# Editing a helical minibinder against an ArsR-type domain

An arginine on one helix of the target, an HTH arsR-type domain-containing protein from Alphaproteobacteria, stands out in the binding site: it forms a salt bridge and also lies against both helices of a 63-residue minibinder. All structures and binding outcomes here are computed, not measured.

Target sequence: MKLEQAAKQLEALGNPTRLKLYRILVRAGEAGKPVGTLQENLGIAASTLSHHLHRLILTGLVSQERQATTLICRANYPIMRDLVGFLADECCADAASNPAAGEAAA

Starting binder: MSAQEREIEILLAILDFMYWATLYNGRIEAGPKVTKKVLREYKKARKAGLRAFKEFKEFMAEQ

Here is the predicted structure of the unmutated complex.
Amino acid sequence: MKLEQAAKQLEALGNPTRLKLYRILVRAGEAGKPVGTLQENLGIAASTLSHHLHRLILTGLVSQERQATTLICRANYPIMRDLVGFLADECCADAASNPAAGEAAA
Amino acid sequence: MSAQEREIEILLAILDFMYWATLYNGRIEAGPKVTKKVLREYKKARKAGLRAFKEFKEFMAEQ
Repeated sequence: MKLEQAAKQLEALGNPTRLKLYRILVRAGEAGKPVGTLQENLGIAASTLSHHLHRLILTGLVSQERQATTLICRANYPIMRDLVGFLADECCADAASNPAAGEAAA
Repeated sequence: MSAQEREIEILLAILDFMYWATLYNGRIEAGPKVTKKVLREYKKARKAGLRAFKEFKEFMAEQ
């Protein structure tokens, strides 16, 4: 995974609402969650949710699939795996510097 | 526990770490009382998250 790609993914996750959203999708597994359920869980306006999902989709962290009249959102596990692998390669080098803390430069 | 379930638990621990780190950094300026609660959750999530990074490397090596 390239540093620039990882940086864009971390930037997209560097927001508490998008992190909370992404955690819900990871917990959902391959089944994913309908957009309406995500909106209810987060308690935000539909346009705000759409903006957040778009940011995550652009980085590849989230995918959407239309099932009839419903949009299903899913975490992209291969891409999340690549991001975590990128961070893990740096993690054990310095215990005082924690890459998982959401630091873009650390 | 299945391999899939183990991977999900590893990823969730890492995301919890990132979530509380984001809240902790955003709440340092909020005041001592709010920061104390967030600090406790951050420290717990950080410990679990650092362990989860180690477990992730082991999980991937088993592939």

That arginine, target R81, pairs with binder E7 and touches binder F56 and M60. The binder's first helix lays L11, I14, L15, M18 and Y19 along a largely nonpolar surface, while its D16 pairs with target R23. From the second helix, F53 covers target V84, L87 and A88. Each step edits the best design so far, called the parent.

## Step 1: L15Y and F17S

Together, L15Y and F17S make predicted binding far worse. In the parent, binder L15 sits among target Y22, R23, V26 and M80, and binder F17 touches target N98. The variant has no reliable pose, so its contacts are unknown. Tyrosine may be too bulky for the leucine's site, though the loss of the phenyl ring could also matter. Neither edit is kept.

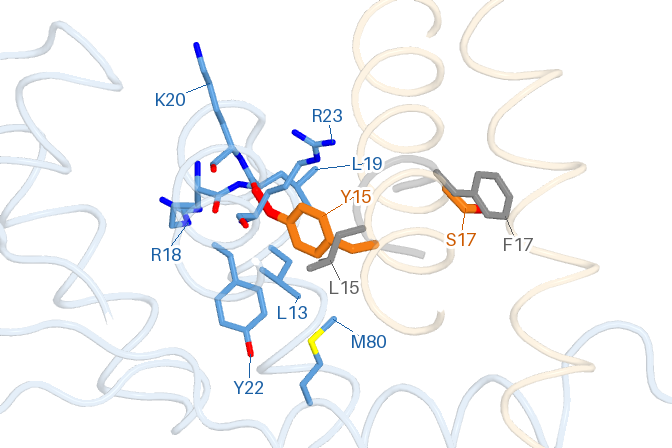
L15Y and F17S near target Y22, R23 and M80, with old side chains in gray, new ones in orange and target residues in blue. Here and below, any dashes link polar atoms that lie close in one sampled model; a bond that most other predictions lack is treated as absent in the text.

## Step 2: D16N, L23K and L50I

The expectation is that D16N, L23K and L50I leave binding about unchanged. Neutral N16 gives up the salt bridge and only grazes target R23, K23 loses a marginal contact with target P16, and binder position 50 stays off the target. The charge pair at position 16 therefore appears dispensable here. The parent stays.

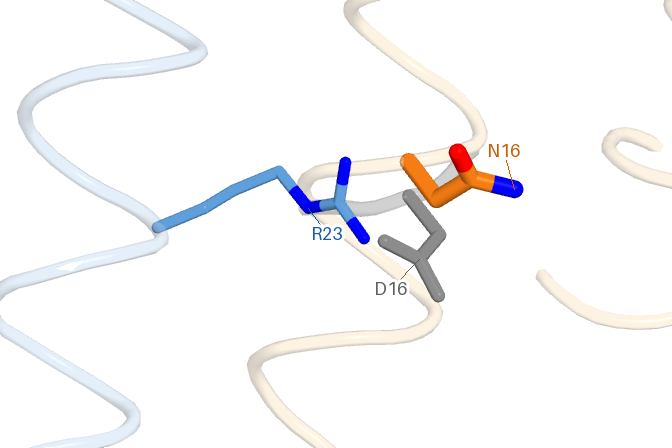
Binder D16N beside target R23.

## Step 3: F53W and F56D

Swapped into the parent, F53W and F56D severely impair modelled binding. The original rings cover the target helix from R81 to A88, and the variant cannot be placed with confidence. Aspartate puts a charge where a ring meets target V84 and G85, and tryptophan may crowd the neighboring patch. Either could be responsible, and both are dropped.

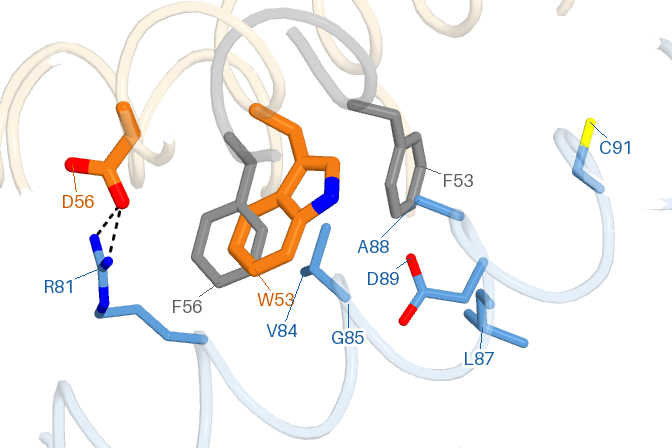
F53W and F56D with target R81, V84, G85, L87 and A88.

## Step 4: I8F and F17V

With I8F and F17V included, the binder is predicted to fall far short of the parent, which is retained. Binder I8 only brushes target V26, G29 and Y77, while binder F17 rests on target N98. No dependable pose emerges for the variant. Position 8 may lack room for a ring, but that effect cannot be separated from F17V.

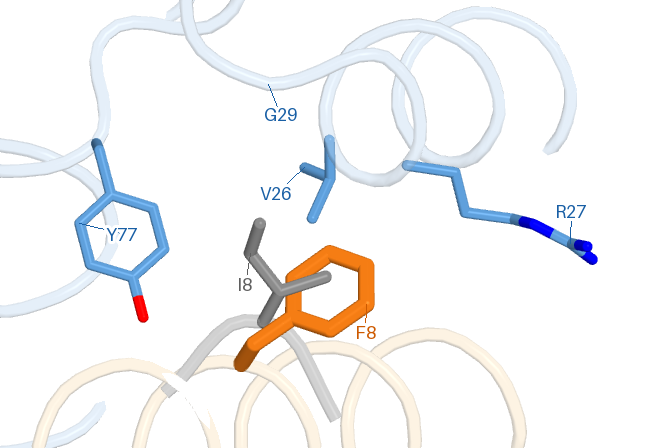
I8F near target V26, R27, G29 and Y77.

## Step 5: T22I and F53L

Judged against the parent, the variant with T22I and F53L has a predicted hold that is neither firmer nor looser. The pose shifts, and binder position 22 moves from target P16 to G14. Binder L53 keeps target A88 but no longer reaches V84 or L87. A smaller hydrophobic side chain thus seems tolerable at 53, at least alongside T22I. The edits are not carried forward.

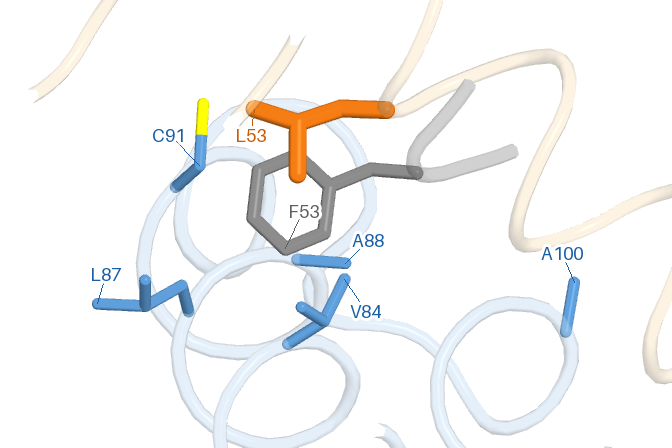
F53L facing target V84, L87 and A88.

## Step 6: E7R, L15I and D16A

E7R, L15I and D16A make computed binding much worse and are discarded. The edits remove the acids that pair with target R81 and R23, and the resulting pose is uncertain. Since the charge at 16 appears dispensable in step 2, repulsion between binder R7 and target R81 is a likelier cause, as is a poor fit of β-branched isoleucine against target Y22 and M80.

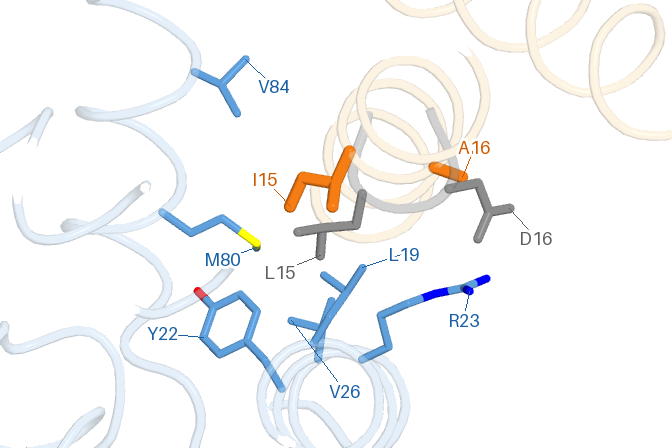
L15I and D16A near target Y22, R23, V26 and M80.

## Step 7: D16W and F17T

D16W and F17T are expected to weaken binding greatly. They replace the binder residues that meet target R23 and N98, and no trustworthy pose shows where the new ones lie. The bulk of tryptophan may be harder to accommodate than asparagine, and threonine tends to destabilize helices. The parent is unchanged.

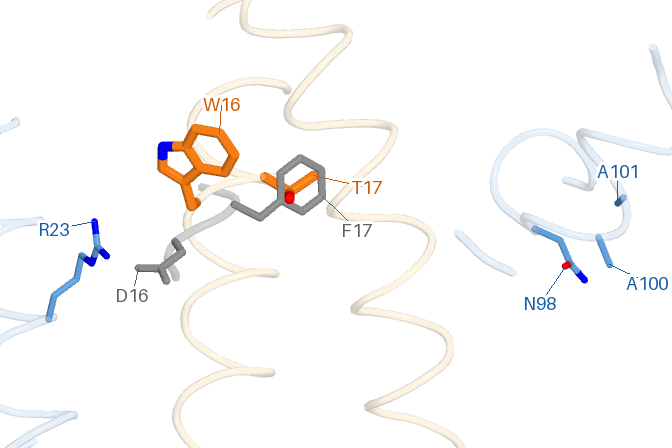
D16W and F17T with target R23, N98, A100 and A101.

## Step 8: E7Q and M18V

Introduced into the parent, E7Q and M18V impair predicted binding. Glutamine cannot supply the charge that pairs with target R81, and valine is probably too short to follow methionine toward target L13 and L19. Both readings remain tentative because the variant's placement is unresolved. Neither edit is adopted.

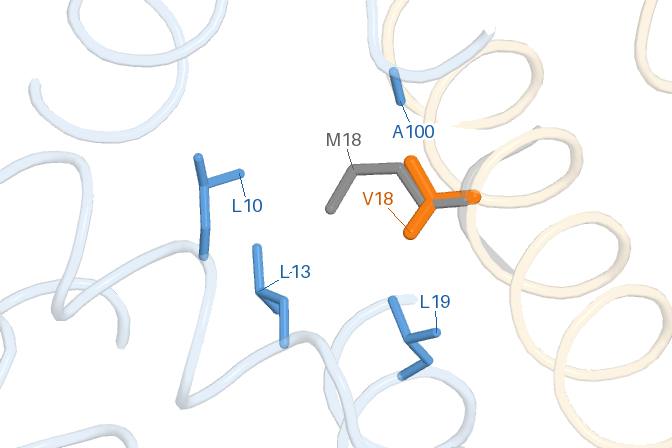
M18V near target L10, L13 and L19.

## Step 9: L12A, L23I and R27Q

With L12A, L23I and R27Q in place, the binder is predicted to outbind the parent. The smaller A12 leaves target V26 but still touches target R27, and I23 turns a glancing contact with target P16 into steady packing. Binder position 27 has no lasting contact before or after. Elsewhere, binder D16 now lies against its salt-bridge partner, target R23.

The first helix may seat more closely, although no single edit can be credited. The variant becomes the parent.

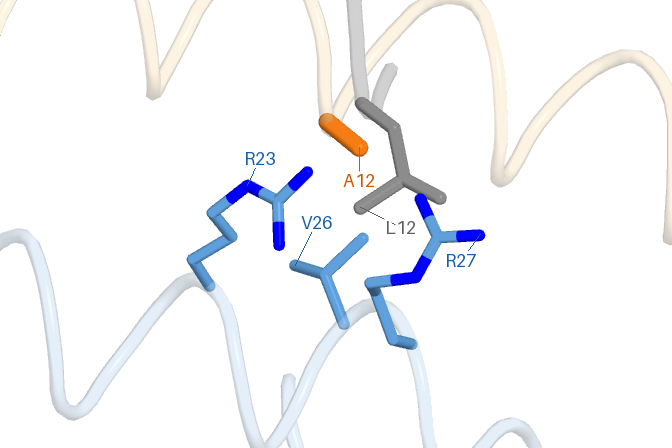
L12A beside target R23, V26 and R27.

## Step 10: T35S, K44A and K54R

Compared with the new parent, the T35S, K44A and K54R variant holds the target about as firmly in the model. Binder position 35 lies in the loop and the others in the second helix, and none engages the target in either form. Binder A12 loses its contact with target R27 at no evident cost. The parent stands.

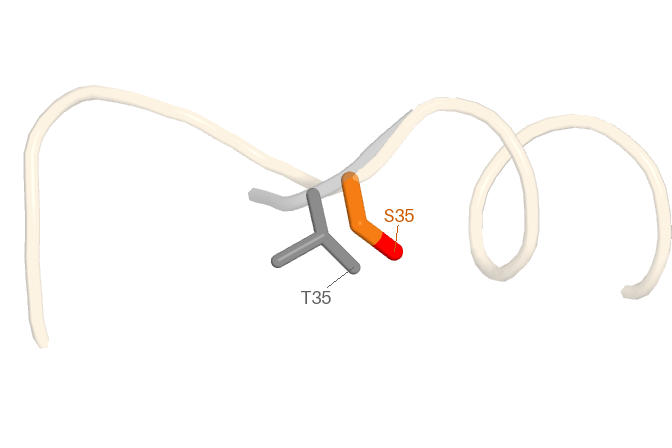
T35S, with no target residue close enough to be drawn.

## Step 11: P32K and T35S

P32K and T35S make predicted binding far better, and both are carried forward. Neither loop position touches the target steadily before or after, so contacts do not explain the gain. T35S brings no benefit in step 10, which points to P32K or to the pair. Replacing a rigid proline might let the loop position the helices more favorably.

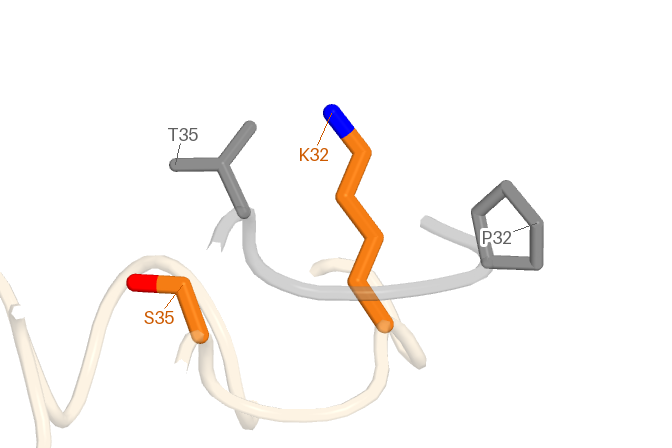
P32K and T35S, with no target residue within drawing range.

## Step 12: M18L, L50K and F56Y

The prediction is that M18L, L50K and F56Y weaken binding sharply. Binder L18 keeps target L19 but loses L13, and binder Y56 keeps target R81 and V84 but loses G85. Binder K50 gains a contact with target P99, while binder Y19 parts from target K20. Even conservative replacements at 18 and 56 may disturb a close fit, though K50 could contribute. The set is rejected.

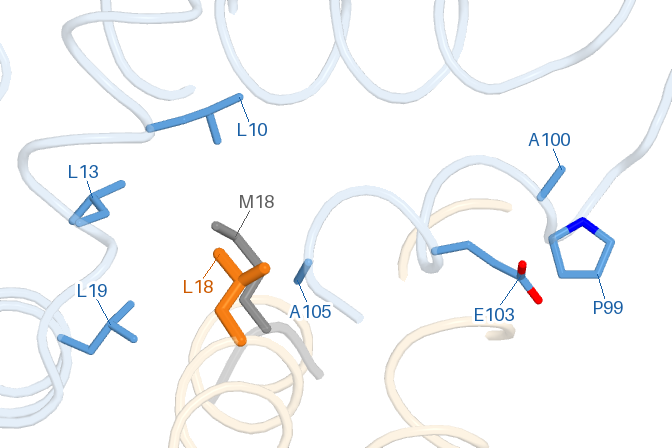
M18L with target L10, L13, L19 and P99.

## Step 13: E7L and F56M

Placed in the parent, E7L and F56M strongly impair computed binding. Binder L7 lies against target Y77 and R81 but cannot form the salt bridge, and binder M56 retains target R81 and V84 without reaching G85. Nonpolar contact seems a poor substitute for the charge pair, the flat ring or both. The parent is kept.

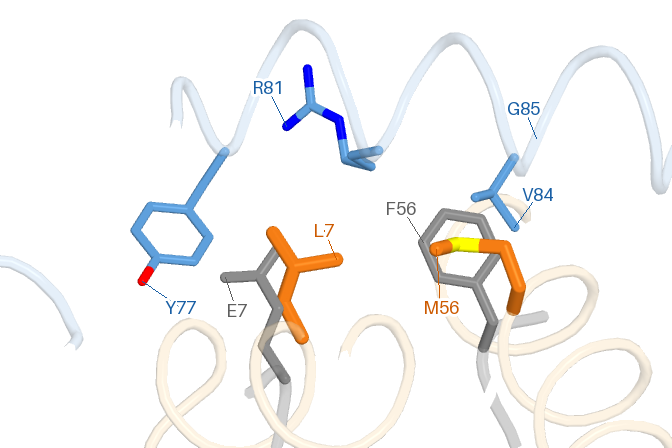
E7L and F56M around target Y77, R81, V84 and G85.

## Step 14: A12G, Y19W and N25W

Carrying A12G, Y19W and N25W, the binder is expected to underperform the parent by a wide margin. Binder G12 trades packing against target R27 for a backbone hydrogen bond. W19 meets the same target residues as the tyrosine, P16, L19 and K20, and W25 loses a faint contact with target A105.

The pose also moves, separating binder E9 from its salt-bridge partner, target R27, and binder T22 and I23 from target P16. Glycine's flexibility or the added bulk may unseat the helix. None of the edits is kept.

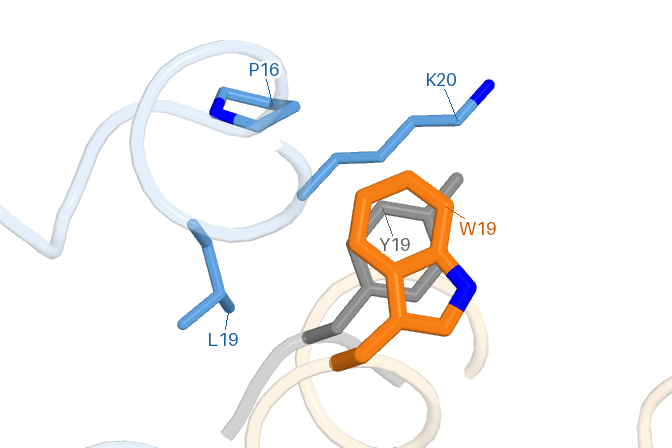
Y19W against target P16, L19 and K20.

## Step 15: A12E, Y42R and R46Y

Relative to the parent, the A12E, Y42R and R46Y variant has a far looser predicted hold. Binder E12 stays against target R27 and adds a salt bridge, but that arginine loses its contacts with binder I8 and E9. Binder T22 picks up target N15. The new charge pair may simply displace a better arrangement. Binder positions 42 and 46 remain off the target but could affect the fold. The parent stays.

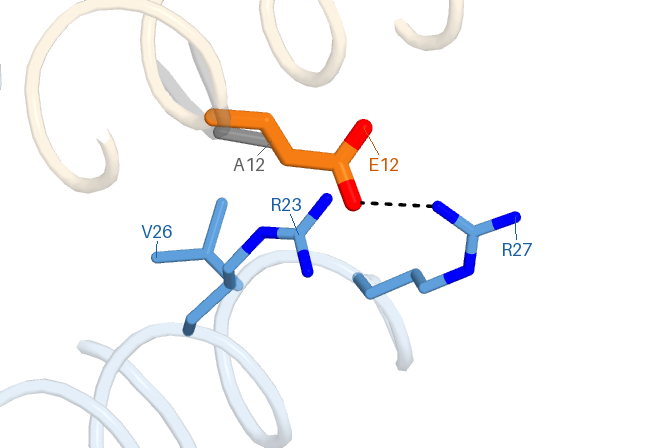
A12E near target R23, V26 and R27.

## Step 16: I14A, F17Y and F53Q

I14A, F17Y and F53Q make modelled binding far worse and are dropped. In the parent, binder I14 and F53 converge on target V84, while binder F17 has no steady partner. The variant yields no convincing pose. Shortening one side chain and making the other polar plausibly strips the nonpolar cover from target V84, although F17Y cannot be excluded.

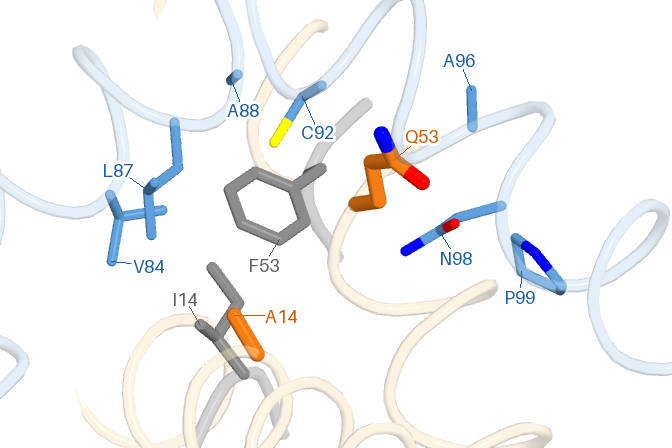
I14A and F53Q with target V84, L87 and A88.

## The resulting design

The best design comes from step 11 and carries L12A, L23I, R27Q, P32K and T35S. It is predicted to bind far better than the starting binder, and its interface is modelled with confidence.

Final binder: MSAQEREIEILAAILDFMYWATIYNGQIEAGKKVSKKVLREYKKARKAGLRAFKEFKEFMAEQ

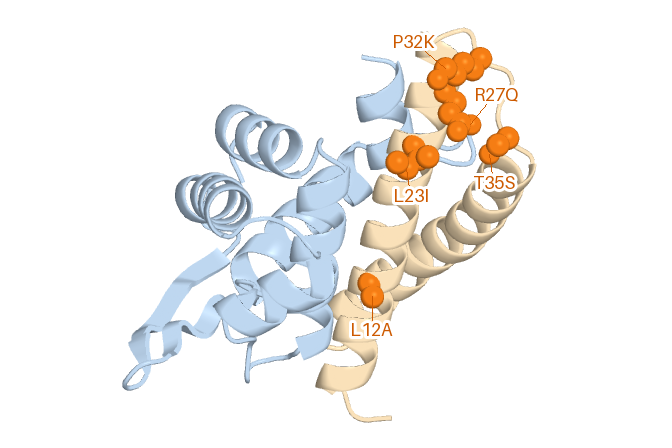
The final complex, with the target in pale blue, the binder in pale orange and side chains that differ from the start as orange spheres.

## What this target wants from a binder

The predictions favor a nonpolar helical face bordered by acids. On the binder's first helix, L11 and L15 cover target V26 and M80, I14 meets target V84, and the long M18 reaches target L13 and L19. Binder Y19, T22 and I23 gather around target P16. On the second helix, the models favor phenylalanine at 56 and a hydrophobic residue at 53, covering the target from R81 to A88.

Binder E7, E9 and D16 pair with target R81, R27 and R23, respectively. Every variant lacking E7 fares worse, whereas asparagine is tolerated at 16. Alanine is the favored residue at binder position 12, and the loop does best with K32 and S35 despite having no steady contact with the target.

Because all edits come in groups, the cautions are inferences. The predictions argue against charged or polar residues at binder positions 53 and 56, large rings at 8, 15 and 16, shorter side chains at 14 and 18, and glycine or a competing acid at 12. They also favor keeping F17, since every variant that replaces it does far worse, even though it has no steady target contact in the final design.